# Side-chain replacements in a minibinder for a restriction-modification specificity protein

The starting design was a 65-residue minibinder whose second helix lay along a helical stretch of its target, a type I restriction modification DNA specificity domain-containing protein from Sphingobacteriales bacterium 41-5.

Target sequence: MRTDLIHLTTIQTGVFARPGPSGNIIYLQVRHFAENGDLSSELHPDIYSEDINSRHVLAEGDILFAAKGAKNFASVFTSKKPAVASTSFFILRISNSWKGKILPHFLAWYLNQSSVISDLKMQAIGSAMPSISKGVLQSIEVSVPNLTAQKKILKISELRKREKELKSRIETLRDKIIEQTILKTLK

Starting binder sequence: DDLEEIISELDFDLDELILEASESFDFPDDPPEFIPFYDKLIDLFEKRIKAYEKLEKKFEKKVKK

A model of the two together, with the target as the first chain:
């Protein structure tokens, strides 16, 4: 089934906050995410709840979409610690009518496909700091298969990532073995 | 041992599957017939990961000297 993102989710812009050395809420910024959308596990609360409107507090399953700058990705919020996201993010929340029909991780996977990111970037218009607008994001068409297919697609994505990590480590080890072997010939 | 040959065969099987699919699949919305394709990909990736894990361990032992 194909539908526009505007029907699948509600979209909210992040909030501006000034992080400090301590707090009770984590302020998520783009620099905290790897290129693949993985969040650092070492984040500490750095803003106070008194300084922000509680409507911005993230819920489990919310999708953070980094719209501003060169780094564009989607990441599912799964932390049990209270957090809010900066103005560089749109926060996508699965609408009530689509809960149980689309997995948050499937929607994030879809938005992370290079063809989808490239299409969004092509529609982004700006001067020195182009960004993907809310309207452009809302207009993206999403193909939503049944839950069985969504889960299998996510499994394939997980396995691809694991394989790439293994291949990278193997190449590093191979280089070390080649170096050690050549050095032995110089004895 | 046979690790290099196993990995080479798995590379060929994966390439054949994805090239055949890319040439023959018309990708309509949410067809049930894609489940067997997803299952075959999962199986191939799981086999590849096991072979690469063995190769990684073999290389780690070699480097430790």
């Amino acid at each position: 089934m194909r539908t526009d993102l505007i029907h699948l989710t509600t979209i909210q812009t992040g909030v501006f906050a000034r992080p400090g050395p301590s707090g009770n809420i984590i302020y998520l910024q783009v620099r905290h995410f790897a290129e693949n959308g993985d969040l650092s596990s070492e984040l500490h609360p750095d803003i106070y709840s008194e300084d922000i409107n509680s409507r911005h507090v993230l819920a489990e399953g919310d999708i953070l979409f980094a719209a501003k700058g060169a780094k564009n990705f989607a990441s599912v919020f799964t932390s049990k610690k209270p957090a809010v996201a900066s103005t560089s993010f749109f926060i996508l929340r699965i609408s009530n009518s689509w809960k149980g029909k689309i997995l948050p991780h499937f929607l994030a996977w879809y938005l992370n496909q290079s063809s989808v990111i490239s299409d969004l970037k092509m529609q982004a218009i700006g001067s020195a700091m182009p960004s993907i607008s809310k309207g452009v994001l809302q207009s993206i068409e999403v193909s939503v298969p049944n839950l069985t297919a969504q889960k299998k697609i996510l499994k394939i994505s997980e396995l691809r990532k694991r394989e790439k990590e293994l291949k990278s480590r193997i190449e590093t080890l191979r280089d070390k073995i080649i170096e050690q072997t050549i050095l032995k010939t110089l004895k | 041992d046979d690790l290099e040959e196993i990995i080479s065969e798995l590379d060929f099987d994966l390439d054949e599957l994805i090239l055949e699919a890319s040439e023959s699949f018309d990708f309509p919305d949410d067809p049930p017939e894609f489940i067997p394709f997803y299952d075959k990909l999962i199986d191939l990736f799981e086999k590849r990961i096991k072979a690469y894990e063995k190769l990684e361990k073999k290389f780690e032992k070699k480097v430790k000297k």

The binder's Tyr38, Ile42, Phe45, Ile49, Tyr52 and Phe59 followed a hydrophobic stripe formed by the target's Ile153, Ile156, Leu159, Leu166, Ile170, Leu173 and Ile177. Salt bridges ran alongside it, mostly pairing binder acids with target lysine and arginine side chains. Throughout, residues numbered up to 65 are the binder's, and higher numbers are the target's.

All structures and binding outcomes here came from computation, not measurement. Each variant was built on the current lead, initially the starting design, and compared with it.

## I42D, F45H and V63H

With I42D, F45H and V63H, predicted affinity was far lower. Ile42 had packed against Lys152, Lys155, Ile156 and Leu159, whereas aspartate reached only Lys155. His45 made a hydrogen bond to Glu163 but lost phenylalanine's contact with Ile156, while His63 added one with Leu173. Putting polar groups over the hydrophobic stripe probably caused the drop, though the three replacements were not separated.

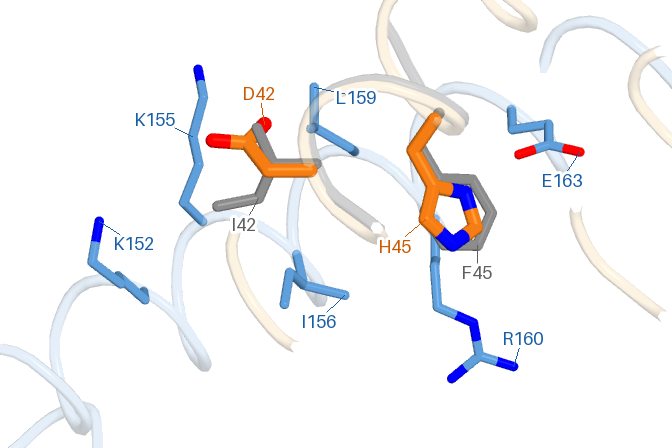
I42D and F45H near the target's Lys152, Lys155, Ile156, Leu159 and Glu163, with old side chains gray, new ones orange and target residues blue. Throughout, dashed lines are the polar contacts of just the one model drawn; the text counts only contacts that most of the models share.

## F27I, L55I and E56R

The variant carrying F27I, L55I and E56R ranked about level with the current lead. Loop position 27 had no lasting target contact in either form, and Ile55 met Ile170 as leucine had. Arg56 gave up glutamate's salt bridge to Arg169 but packed against that residue and Leu166, suggesting that the bridge was dispensable.

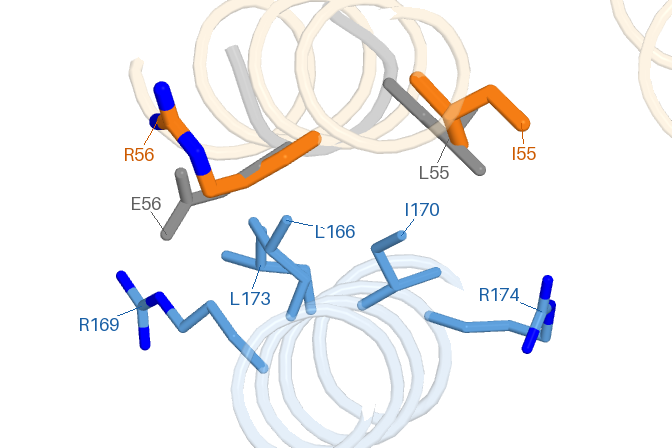
L55I and E56R beside the target's Leu166, Arg169 and Ile170.

## D30P, F59L and K65Q

Combining D30P, F59L and K65Q left predicted affinity essentially unchanged. Leu59 kept phenylalanine's contacts with Ile170, Leu173 and Ile177, missing only Arg174, so an aliphatic side chain seemed sufficient there. In the loops, Pro30 formed no regular target contact and Gln65 merely grazed Lys184.

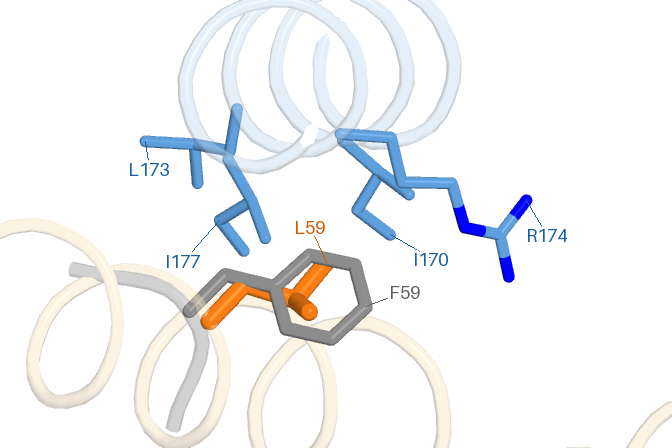
F59L with the target's Ile170, Leu173, Arg174 and Ile177.

## D29N and I42L

D29N with I42L scored about the same as the current lead. Loop position 29 stayed out of the interface. Leu42 still covered Lys152, Lys155 and Ile156, although both it and Glu46 lost touch with Leu159. Unlike aspartate, leucine preserved the position's hydrophobic character, which may explain the tolerance.

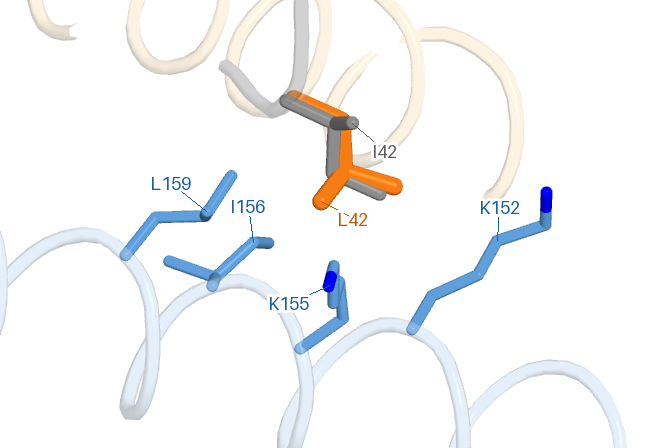
I42L facing the target's Lys152, Lys155, Ile156 and Leu159.

## I35R and K62E

By the model, I35R and K62E made binding neither more nor less likely. Ile35 had rested on Thr148, Ala149 and Lys152, while arginine found no stable partner, so this end of the interface appeared to contribute little. Glu62 lay against Ile177 just as lysine had, despite the reversed charge.

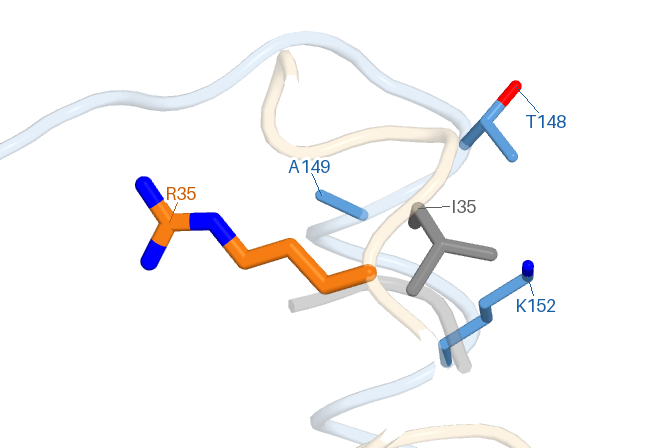
I35R near the target's Thr148, Ala149 and Lys152.

## D29S and I49V

The pair D29S and I49V gave a comparable predicted binder. Ser29 made no sustained target contact. The shorter Val49 retained Leu159, Arg162 and Glu163 but no longer reached Leu166, which Glu56 now touched. Ile42 also slipped off Leu159, yet the remaining packing apparently sufficed.

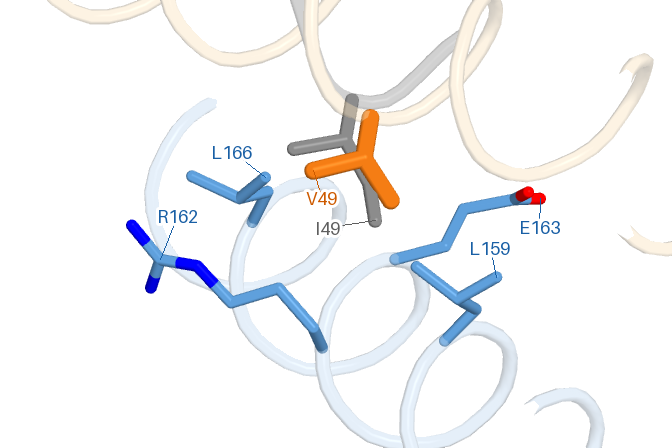
I49V among the target's Leu159, Arg162, Glu163 and Leu166.

## L41A and E53D

After L41A and E53D, the design ranked worse. Glu53 had formed a salt bridge with Arg162 and packed on Leu166; aspartate, one methylene shorter, only brushed them. Ala41 still touched Ile156, but with less hydrophobic surface to offer than leucine. The binder's Asp11 also came near the like-charged Glu163. Any of these changes could have contributed.

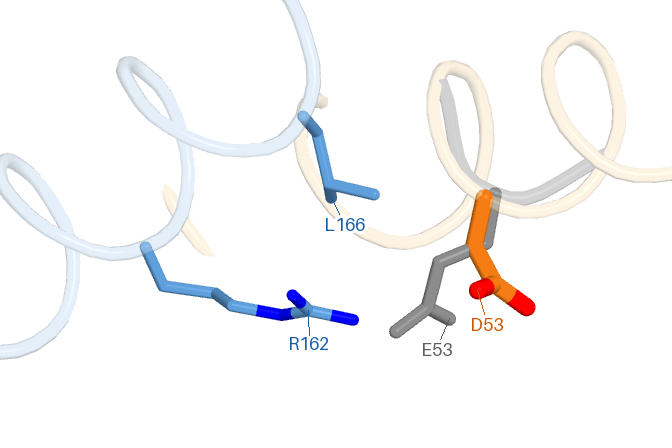
E53D opposite the target's Arg162 and Leu166.

## D11N, F59L and V63A

With D11N, F59L and V63A, the variant was a better predicted binder and became the current lead. Ala63 gave up valine's contact with Lys176, stayed on Ile177 and gained a backbone hydrogen bond to Gln180, perhaps because a smaller side chain allowed a closer approach. Leu59 kept all of phenylalanine's partners this time. Asn11 removed a charge from the first helix without engaging the target. The earlier neutral variant containing F59L hinted that the other replacements mattered more, but neither was isolated.

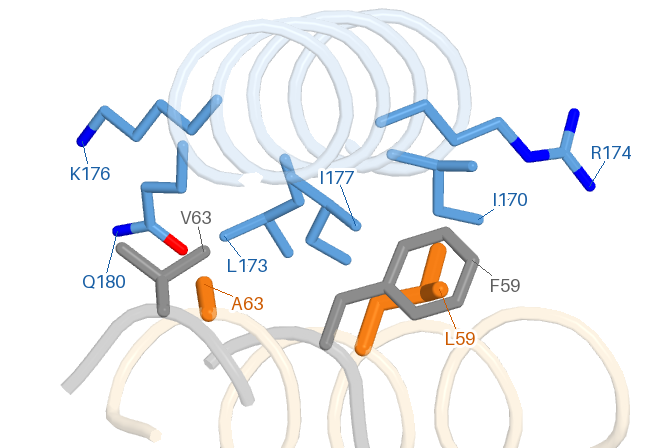
F59L and V63A along the target's Ile170, Leu173, Lys176, Ile177 and Gln180.

## F45Y, I49L and Y52E

Together, F45Y, I49L and Y52E ranked alongside the new lead. Tyr45 preserved aromatic packing on Ile156, Leu159 and Arg160. Leu49 lost Leu159 and Leu166, while Glu52 lost Ile170 and placed its negative charge near Glu163. The salt bridge from Glu60 to Arg169 disappeared too. The contacts did not explain why these losses cost so little.

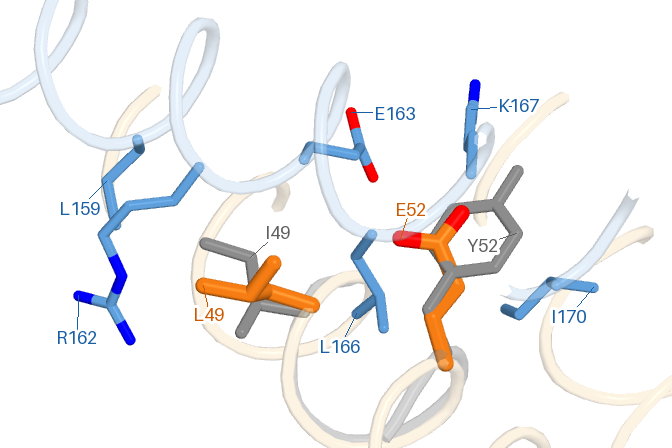
I49L and Y52E with the target's Leu159, Glu163, Leu166, Lys167 and Ile170.

## L41V, Y52H and K62M

The combination of L41V, Y52H and K62M scored below the current lead. Val41 and Met62 kept their respective partners, Ile156 and Ile177, but His52 lost tyrosine's contact with Glu163. Elsewhere, Phe45 came off Ile156, and Glu60 lost its bridge to Arg169. Since position 52 had tolerated glutamate, and both variants that shrank Leu41 fared worse, reduced bulk at 41 was a plausible but unproven cause.

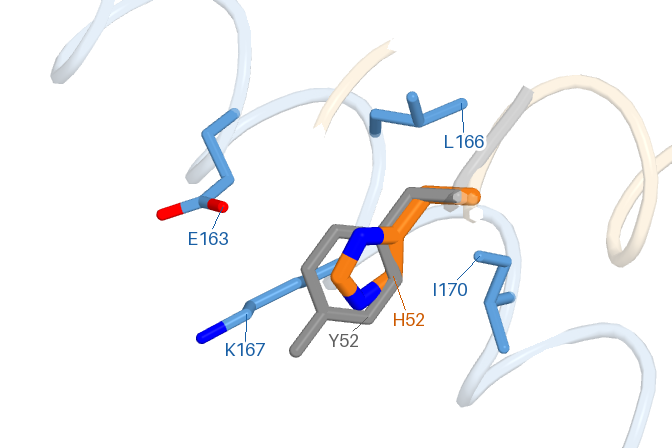
Y52H next to the target's Glu163, Leu166, Lys167 and Ile170.

## Y38I and E56M

Y38I plus E56M produced a much poorer predicted binder. Tyr38 had spanned Ala149, Lys152, Ile153 and Ile156; isoleucine missed Ala149 and Ile153, and the neighboring Ile35, Asp39 and Ile42 also shed contacts. Met56 traded the Arg169 salt bridge for packing on Leu166, Arg169 and Ile170. Because that bridge had seemed dispensable with E56R, losing the tyrosine ring was the likelier problem.

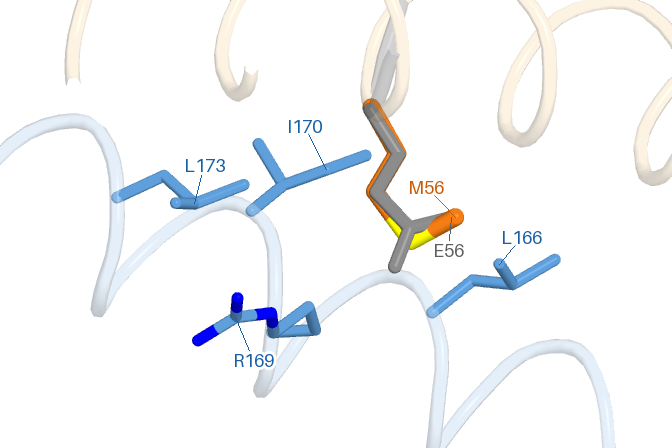
E56M beside the target's Leu166, Arg169, Ile170 and Leu173.

## E60W and K65E

Predicted affinity held steady with E60W and K65E. Tryptophan could not maintain Glu60's salt bridge to Arg169, and its large ring found no partner beyond the existing Leu173. Glu65 lost lysine's faint contact with Lys184. Neither lost interaction appeared essential.

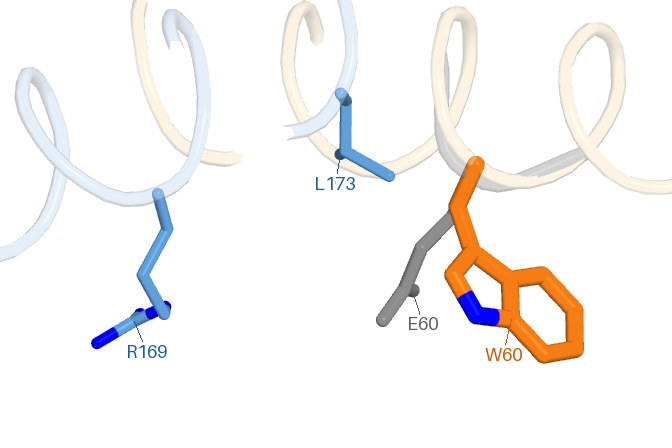
E60W near the target's Arg169 and Leu173.

## Y38V and I49V

The variant with Y38V and I49V was less likely to bind, by the model. Val38 retained only Lys152 from tyrosine's broad footprint, although the binder's Phe34 picked up Ala149 and Ile153. Val49 again fell short of Leu166. As I49V had been tolerated earlier, the result pointed to Tyr38, whose ring apparently covered a patch that small branched side chains could not.

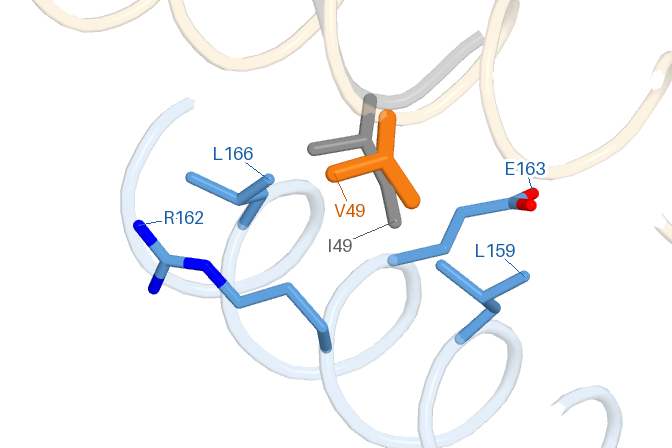
I49V against the target's Leu159, Arg162, Glu163 and Leu166.

## S22R and K50E

S22R with K50E scored above the current lead and took its place. Neither position 22, in the first helix, nor position 50, in the second, had a lasting target contact before or after. The contacts therefore offered no explanation, though effects on the binder's own fold or on longer-range electrostatics were possible.

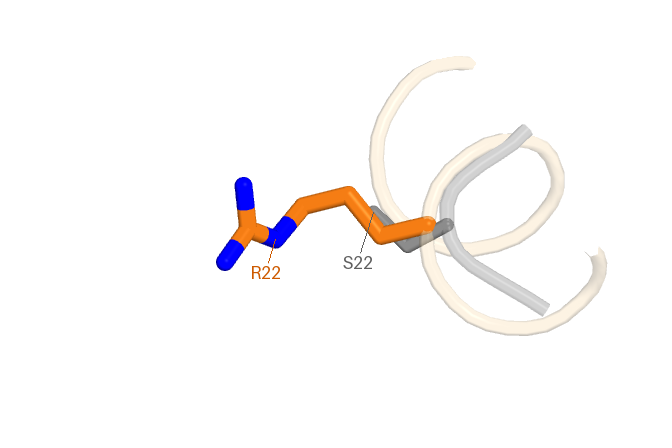
S22R, with no target residue close enough to be drawn.

## F45Y and I49V

Adding F45Y and I49V made no clear difference to the ranking, so the current lead stayed. Tyr45 packed on Leu159, Arg160 and Glu163 but missed Ile156, and Val49 once more let go of Leu166. Both retained much of the original packing, consistent with these positions accepting similar side chains.

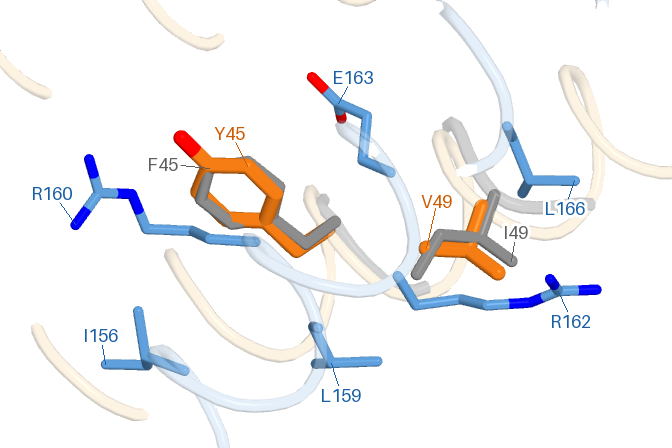
F45Y and I49V facing the target's Ile156, Leu159, Arg160, Arg162, Glu163 and Leu166.

## The final design

The best design overall carried D11N, S22R, K50E, F59L and V63A. It ranked better than the start, and its interface was predicted with confidence.

Final binder sequence: DDLEEIISELNFDLDELILEARESFDFPDDPPEFIPFYDKLIDLFEKRIEAYEKLEKKLEKKAKK

The hydrophobic row remained in place. In this model, Glu4 formed a salt bridge with Arg174, Glu60 no longer bridged to Arg169, and the backbones of Ala63 and Lys65 made hydrogen bonds to Gln180 and Lys184, respectively.

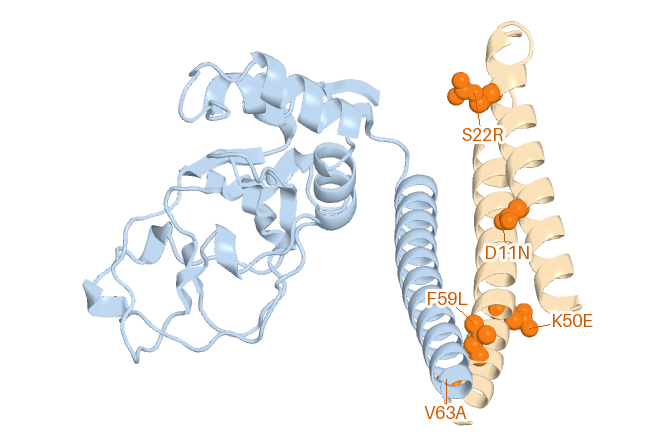
The final complex, with the target pale blue, the binder pale orange and side chains that differ from the start shown as orange spheres.

## What this target wants from a binder

The predictions favor a helix that covers the target's hydrophobic stripe, especially around Ile153, Ile156 and Leu159. That means keeping tyrosine's broad ring at binder position 38, leucine at 41, isoleucine or leucine at 42, and phenylalanine or tyrosine at 45. Farther along, isoleucine, leucine or valine suited position 49, and leucine was enough at 59. Alanine at 63, Asn11, Arg22 and Glu50 belonged to improved variants, without individual credit.

Among the charged contacts, the predictions support retaining a glutamate at 53 long enough to reach Arg162, while the bridges to Arg169 looked replaceable. They argue most against small branched residues at 38 and against pairing aspartate at 42 with histidine at 45, and more tentatively against shrinking 41 or 53. These preferences are inferences from replacements made in combination.